The starting design is a 121-residue nanobody modelled against PsbQ, a cyanobacterial photosystem II protein. Every complex described here is a model, and every binding outcome is a prediction drawn from such models rather than a measurement.

Target sequence: MLRVPGVVADLTTSLTVEEKVAFRRQSIRVMKEQFELATVAAKAQDYAIARDNFFVPGRRIWFMFGGTIKRQSPTLYEPLQSRLNRINTSLGQSRPQQNALMSDLQEVNRLMQQAVTTSDANL

Starting nanobody: QVQLVESGGGLVQAGGSLRLSCTASGYTIVLFNLAWYRQAPGKERELVAAIGVFGRTNYADSVKGRFTISRDNTKNTVSLQMDSLKPEDTAVYYCNADLFMLGSEPGPTFWGQGTQVTVSS

Predicted structure:
């Protein structure tokens, strides 16, 4: 289906600096929430749901907004990227190694909480 | 993938009201620009109403003052309140979600399957 880009762009292309900052902050919180949902599903060994939350919304948002974390806190970005790549490989397998997957997801959740705190502090 | 499911369509007499609802699953709508489009038989699909991530709205001239778009991020829902309906509002109404991307190419877009609205004289 064809998109109508001009109308949608008009809703967002005139965002104020304050609105752009708020949106970047919100995107980090959404990433954290999506990775937490993937973690809950993986803990229950529901790997179909874990993949759904990790690959499409979680990883997609990371590709778009991970640069915000890189600019604000480079020391968080590199370990996050590394762990997300390991999770991507693990969840791409039919039978993920449960303990390693959970360790990586828990570390991502911890690092994402720090990213939220850093983003909130950079008013 | 994001799935969008419309509801609330049906048959209504001219002057009546309907409320369309579109619920997203598989992803939160918080980062999406949301819209309703419609397509009458033999016509091109047209924008009816759009609502941005920060709540700014835009309406087709033909529906201004009669239709109200809203979003409820906690229910993962975008709605279209349609008042003072006219026979020319008869169409299939489609929910649309467009992932907002700062300073980049347009993001992925997702469509519902549509819900029929028929306004009788």
């Amino acid at each position: 289906m064809l998109r109508v880009p001009g109308v949608v762009a008009d809703l967002t292309t005139s965002l104020t600096v304050e609105e752009k900052v708020a949106f970047r902050r919100q995107s980090i919180r959404v990433m954290k929430e999506q990775f937490e949902l993937a973690t809950v599903a993986a803990k229950a060994q529901d790997y179909a749901i874990a993949r759904d939350n990790f690959f499409v919304p979680g990883r997609r948002i990371w590709f778009m907004f991970g640069g915000t974390i890189k600019r604000q806190s480079p020391t968080l970005y590199e370990p996050l990227q590394s762990r997300l790549n390991r999770i991507n490989t693990s969840l791409g397998q039919s039978r993920p190694q449960q303990n390693a997957l959970m360790s990586d997801l828990q570390e991502v959740n911890r690092l994402m909480q720090q990213a939220v705190t850093t983003s909130d502090a950079n008013l | 993938q994001v799935q969008l499911v419309e509801s609330g369509g049906g048959l209504v007499q001219a002057g009546g009201s309907l409320r369309l609802s579109c619920t997203a699953s598989g992803y939160t709508i918080v980062l999406f620009n949301l819209a309703w489009y419609r397509q009458a038989p033999g016509k091109e699909r047209e924008l009816v109403a759009a609502i941005g991530v920060f709540g700014r709205t835009n309406y087709a001239d033909s529906v201004k003052g009669r239709f109200t778009i809203s979003r409820d991020n906690t229910k993962n829902t975008v709605s279209l309140q349609m008042d003072s309906l006219k026979p020319e509002d008869t169409a299939v109404y489609y929910c649309n979600a467009d992932l907002f991307m700062l300073g980049s190419e347009p993001g992925p877009t997702f469509w519902g399957q549509g819900t029929q609205v028929t306004v009788s004289s």

Residues are numbered sequentially along each chain, without an antibody numbering scheme. All three binding loops of the nanobody meet a largely helical surface. Binder L31 in CDR1, V53 and F54 in CDR2, and F100 and L102 in CDR3 gather around target F23. Nearby, binder R56 forms a salt bridge with target E19. Binder D98 pairs with R3 in the target's N-terminal stretch, which also rests against the nanobody framework.

Each candidate carries one mutation and is compared with the baseline, the best design up to that point. The starting design is the first baseline.

## Candidate 1: I51→V

The CDR2 mutation I51→V leaves computed binding about the same. Isoleucine only grazes target L11, and so does valine, which is one carbon smaller. Elsewhere, binder T28 loses contact with target V30. The deleted carbon probably does little at the interface, and the baseline keeps I51.

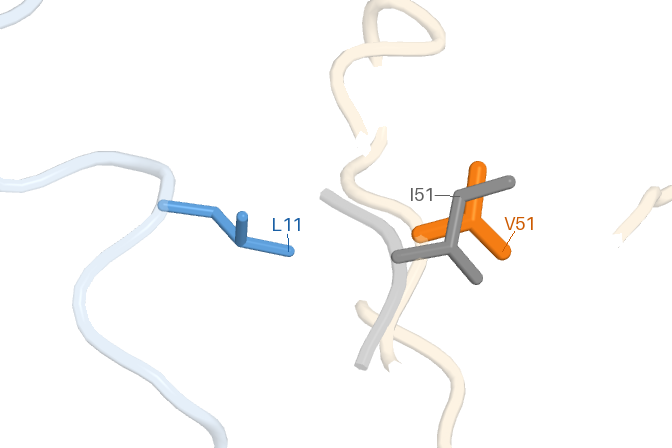
Binder I51→V beside target L11, with the old side chain in gray, the new one in orange and target residues in blue. Only one of the repeated predictions is pictured each time, with dashes for its possible hydrogen bonds; the text goes by what most predictions agree on, which may be fewer bonds.

## Candidate 2: V30→T

With V30→T in CDR1, the modelled interaction is essentially unchanged. Threonine has nearly the shape of valine, with a hydroxyl replacing a methyl, and it lies against target Q26 just as valine does. Binder N33 gains contact with target L11, and binder Y37 hydrogen-bonds to the backbone of target V4, but these bring no clear benefit. The mutation is not carried forward.

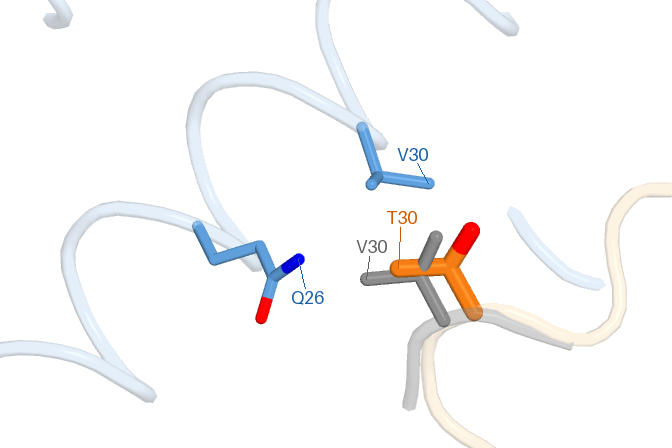
Binder V30→T with target Q26 and V30.

## Candidate 3: R56→G

In CDR2, R56→G is expected to hurt. Arginine supplies the positive charge that pairs with target E19, and glycine has no side chain to do so. It may also make the loop more flexible. The mutant cannot be placed on the target with confidence, so these explanations rest on the baseline's contacts. R56 stays.

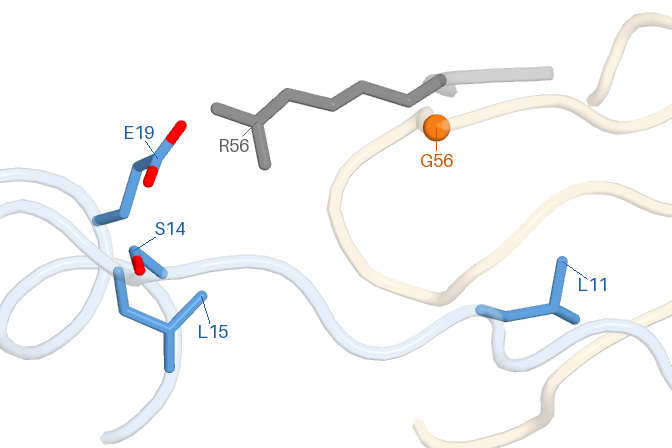
Binder R56→G with target L11, S14, L15 and E19.

## Candidate 4: L99→R

Computed binding goes down with the CDR3 mutation L99→R. The leucine makes only light contact with target R60, and the arginine version yields no reliable model of the complex. Bringing a second positive charge close to R60 plausibly causes repulsion, which shows how even a marginal contact can restrict the choice of residue. The baseline retains L99.

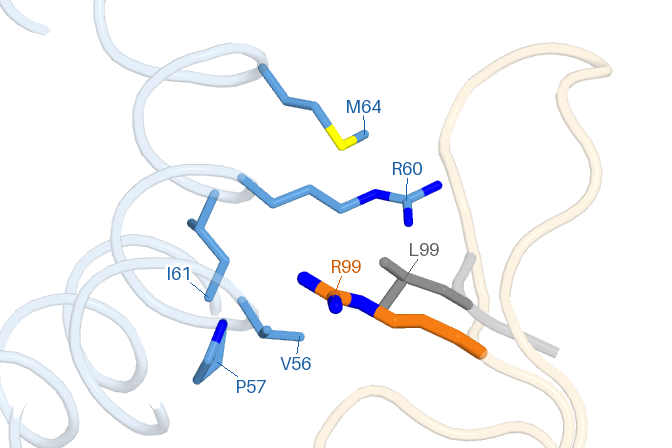
Binder L99→R with target V56, P57, R60, I61 and M64.

## Candidate 5: L31→E

The candidate with L31→E in CDR1 is expected to be a weaker binder. Leucine nestles among target F23, S27, V30 and I61, a mostly nonpolar patch where two helices meet. With glutamate, the binding arrangement becomes uncertain. A carboxylate here would probably have to shed water without finding a positive partner, and the mutation is dropped.

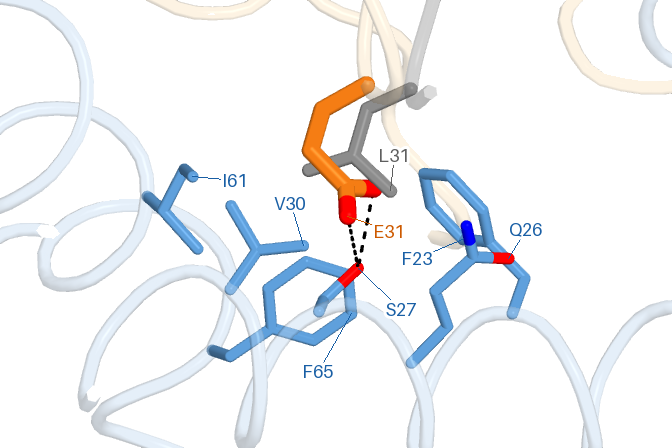
Binder L31→E with target F23, Q26, S27, V30, I61 and F65.

## Candidate 6: F54→W

The modelled interaction gets weaker when CDR2 carries F54→W. The phenylalanine ring fits against target L15, E19, A22 and F23, whereas no dependable placement emerges for the tryptophan mutant. Both residues are aromatic, so the likely difficulty is fitting the larger indole into a space that suits a single ring. F54 remains.

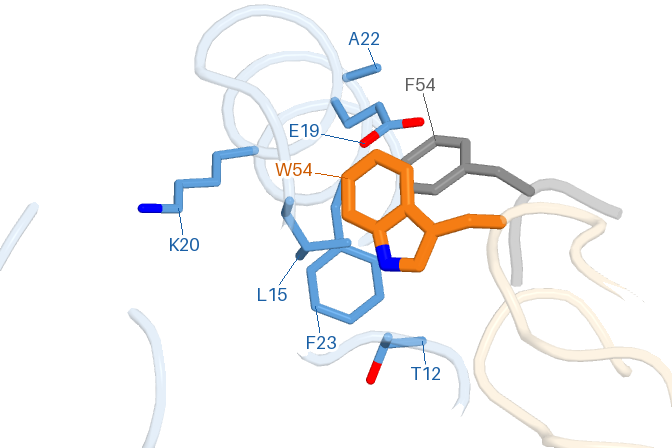
Binder F54→W with target T12, L15, E19, K20, A22 and F23.

## Candidate 7: L31→Y

Back in CDR1, L31→Y is expected to hurt. The packing of leucine against target F23, S27, V30 and I61 gives way to an uncertain complex. Tyrosine avoids the charge of glutamate, but its broad, rigid ring and polar tip may be hard to accommodate between the helices. The baseline keeps leucine.

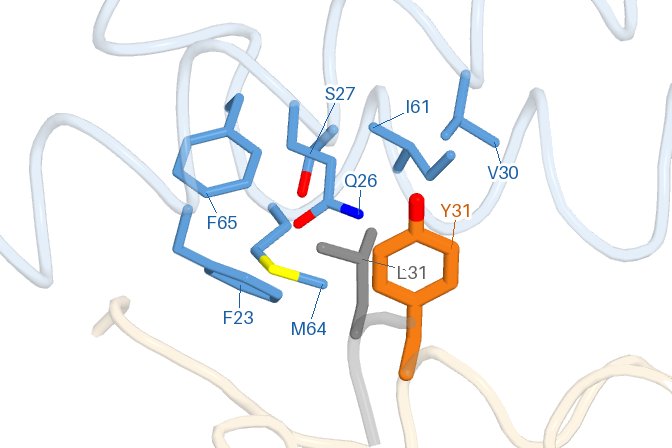
Binder L31→Y with target F23, Q26, S27, V30, I61, M64 and F65.

## Candidate 8: R56→L

With R56→L in CDR2, computed binding goes down. Leucine cannot form the salt bridge to target E19, and the model again fails to settle on a convincing arrangement. Since leucine offers bulk and lacks the flexibility of glycine, the simplest reading of both mutations is that arginine's charge and reach matter. R56 is retained.

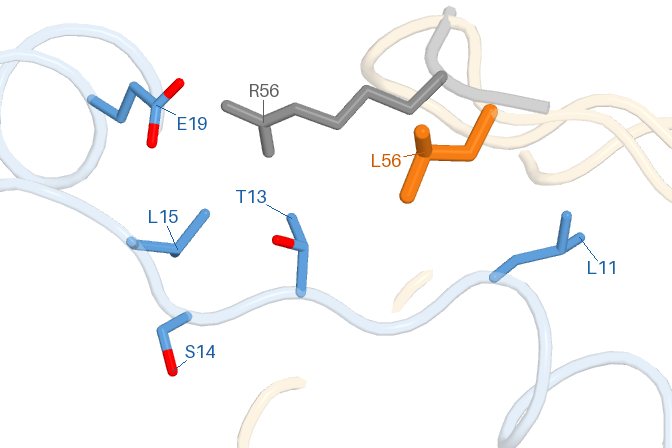
Binder R56→L with target L11, T13, S14, L15 and E19.

## Candidate 9: M101→V

The CDR3 mutation M101→V is expected to make little difference. Valine, though shorter than methionine, still rests against target M64, suggesting that either nonpolar side chain serves here. Binder N33 and L99 gain packing against target L11 and R60 respectively, and binder Y37 hydrogen-bonds to the backbone of target V4. These additions leave the outcome level, and M101 stays.

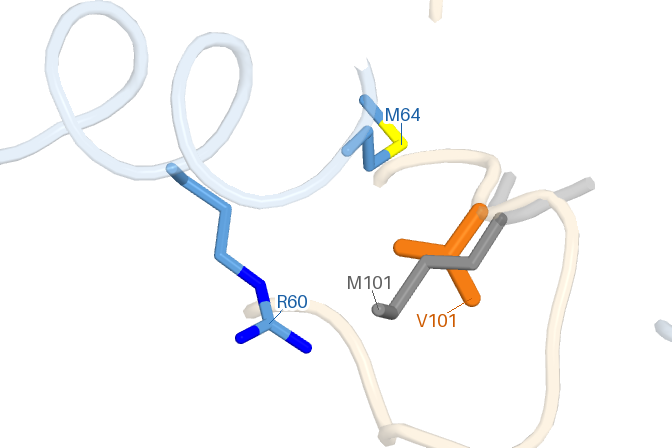
Binder M101→V with target R60 and M64.

## Candidate 10: G52→W

Introducing G52→W into CDR2 gives what is expected to be a weaker binder. Glycine just brushes target L11, and with tryptophan the nanobody has no well-defined position on the target. The largest side chain may simply not fit here, or the loop may need a backbone shape that glycine adopts more easily. The mutation is set aside.

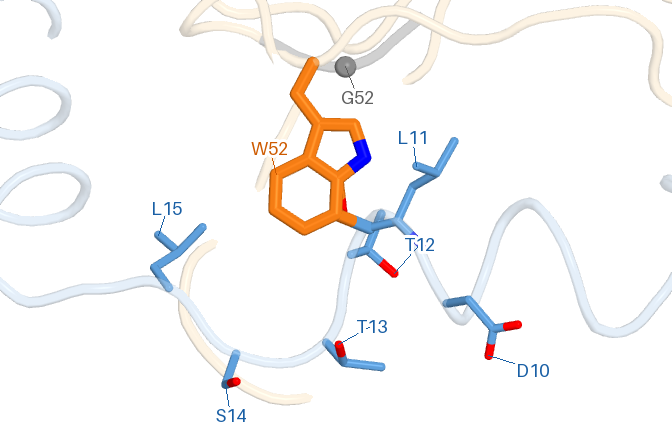
Binder G52→W with target D10, L11, T12, T13, S14 and L15.

## Candidate 11: L31→M

The modelled interaction gets weaker with L31→M in CDR1. Leucine's fit against target F23, S27, V30 and I61 is again replaced by a complex too uncertain to interpret. Methionine is nonpolar and similar in volume, but longer, unbranched and more flexible. Together with the glutamate and tyrosine results, this suggests that the patch selects for shape as well as hydrophobicity. L31 remains in the baseline.

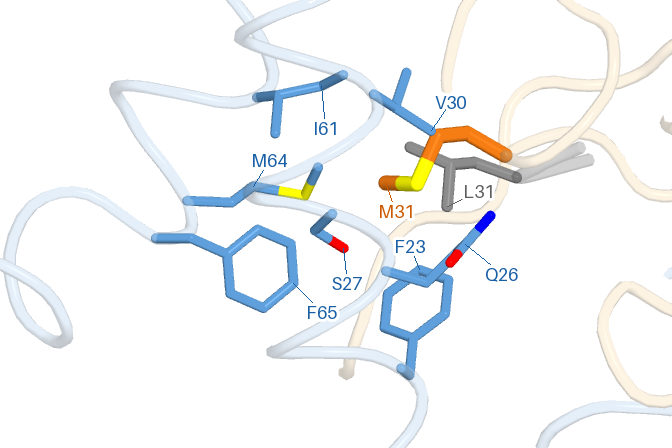
Binder L31→M with target F23, Q26, S27, V30, I61, M64 and F65.

## Candidate 12: F100→M

With F100→M in CDR3, computed binding goes up by a large margin. Phenylalanine packs against target T12, L15 and F23, and methionine keeps L15 and F23 while letting go of T12. Elsewhere, binder N33 gains contact with target L11 and binder L102 with target K20.

These modest changes do not by themselves explain so large a gain. One possibility is that a flexible chain adapts to this nonpolar surface better than a rigid ring, letting the neighbouring loops settle. The candidate with M100 becomes the baseline.

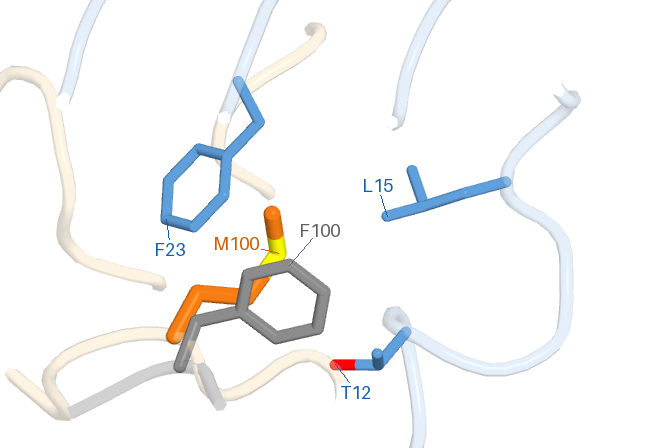
Binder F100→M with target T12, L15 and F23.

## Candidate 13: G52→S

On the new baseline, the CDR2 mutation G52→S is expected to hurt. Serine presses more fully against target L11 than glycine does. Binder R45 and L102 gain contact with target M1 and F65 respectively, and binder R56 hydrogen-bonds to target S14. However, binder N33 loses target L11, F54 loses A22, and L102 loses K20.

Even a small side chain thus seems to disturb the surrounding fit. As with tryptophan, lack of room or a backbone preference for glycine could be responsible. G52 stays.

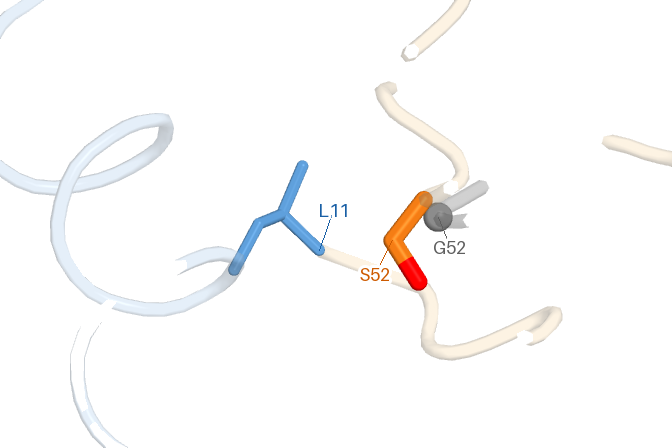
Binder G52→S beside target L11.

## Candidate 14: V30→T

When V30→T is made in CDR1 with M100 present, the modelled interaction gets stronger. Valine packs against target Q26, while threonine touches target Q26 and V30 only lightly. Farther away, binder L99 and L102 gain contact with target P57 and F65 respectively, and binder P106 forms a backbone hydrogen bond with target R60. Binder Y27 loses target I61, and L102 loses K20 and R24.

The local contacts do not account for the gain, which may come from a shift in how CDR3 sits. The same mutation is neutral in the starting design, so its predicted value depends on the rest of the sequence. T30 joins M100 in the baseline.

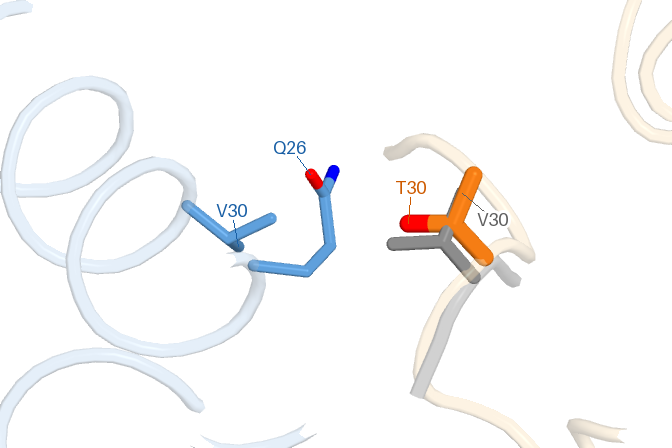
Binder V30→T with target Q26 and V30.

## Candidate 15: P108→D

Computed binding goes down with P108→D in CDR3. Proline lies against target V56 and R60. Aspartate exchanges that packing for a salt bridge with R60, and binder L99 loses contact with target P57. A charge pair near solvent often yields little net energy, and here it probably fails to repay the loss of proline's nonpolar surface and backbone rigidity. The baseline keeps P108.

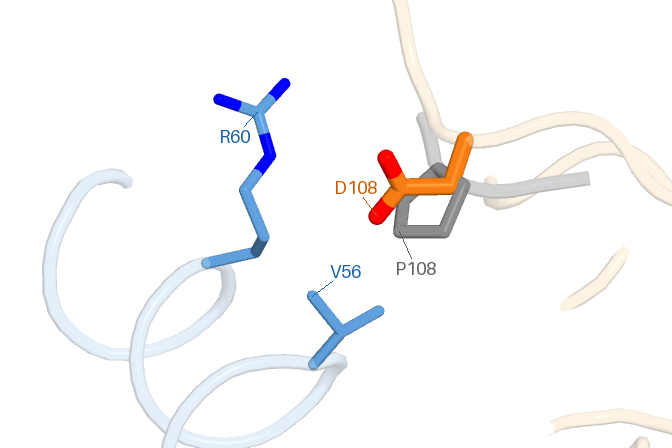
Binder P108→D with target V56 and R60.

## Candidate 16: L31→I

The CDR1 mutation L31→I is expected to help. In this baseline, leucine contacts target F23, Q26, S27 and V30. Isoleucine keeps them all and also reaches target I61, while neighbouring binder T30 gains a hydrogen bond to target Q26.

Unlike glutamate, tyrosine and methionine, isoleucine shares leucine's compact, branched, nonpolar character. Moving the branch closer to the backbone appears to refine the fit, although the other substitutions were tested only in the starting design. I31 is carried forward.

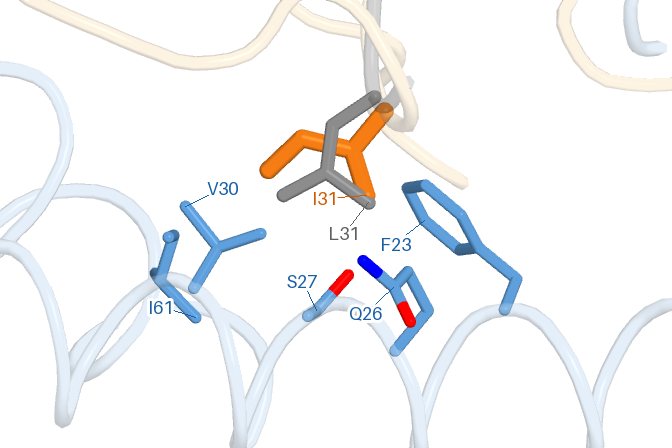
Binder L31→I with target F23, Q26, S27, V30 and I61.

## The resulting design

The best design overall carries V30→T/L31→I/F100→M. It is expected to be a much stronger binder than the starting nanobody, and its interface is modelled with confidence.

Final nanobody: QVQLVESGGGLVQAGGSLRLSCTASGYTITIFNLAWYRQAPGKERELVAAIGVFGRTNYADSVKGRFTISRDNTKNTVSLQMDSLKPEDTAVYYCNADLMMLGSEPGPTFWGQGTQVTVSS

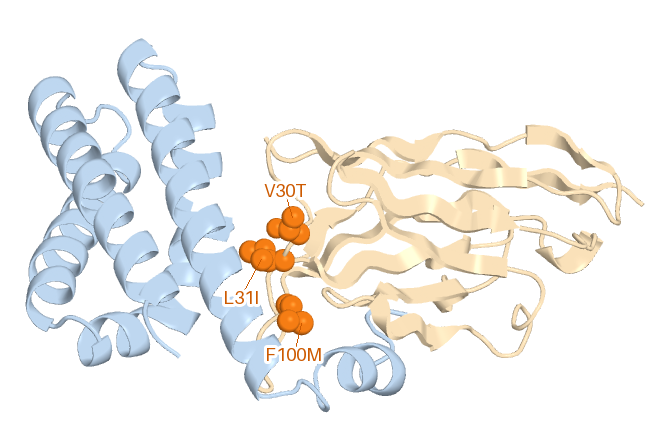
The whole final complex, with the target in pale blue, the binder in pale orange and the side chains that differ from the start as orange spheres.

## What this target wants from a binder

The predictions favor a closely fitted nonpolar core around target F23, formed by binder I31, V53, F54, M100 and L102. Position 31 does best with a compact, branched side chain, particularly isoleucine, reaching toward target V30 and I61. Position 54 prefers phenylalanine to tryptophan. Position 100, against target L15 and F23, strongly prefers flexible methionine to phenylalanine.

Around this core, the models favor arginine at binder position 56 to pair with target E19, glycine at 52 beside target L11, and proline at 108 against target V56 and R60. Threonine at binder position 30 is expected to help once M100 is present, and it hydrogen-bonds to target Q26 in the final design. Binder positions 51 and 101 tolerate valine. The salt bridge from binder D98 to target R3 is also present in the final model, but its importance is untested.

The changes to avoid, by these predictions, are a charged, aromatic or long unbranched residue at binder position 31, added bulk at 52 or 54, and loss of the positive charge at 56. Near target R60, the models disfavor both arginine at binder position 99 and aspartate at 108, even though the latter forms a salt bridge.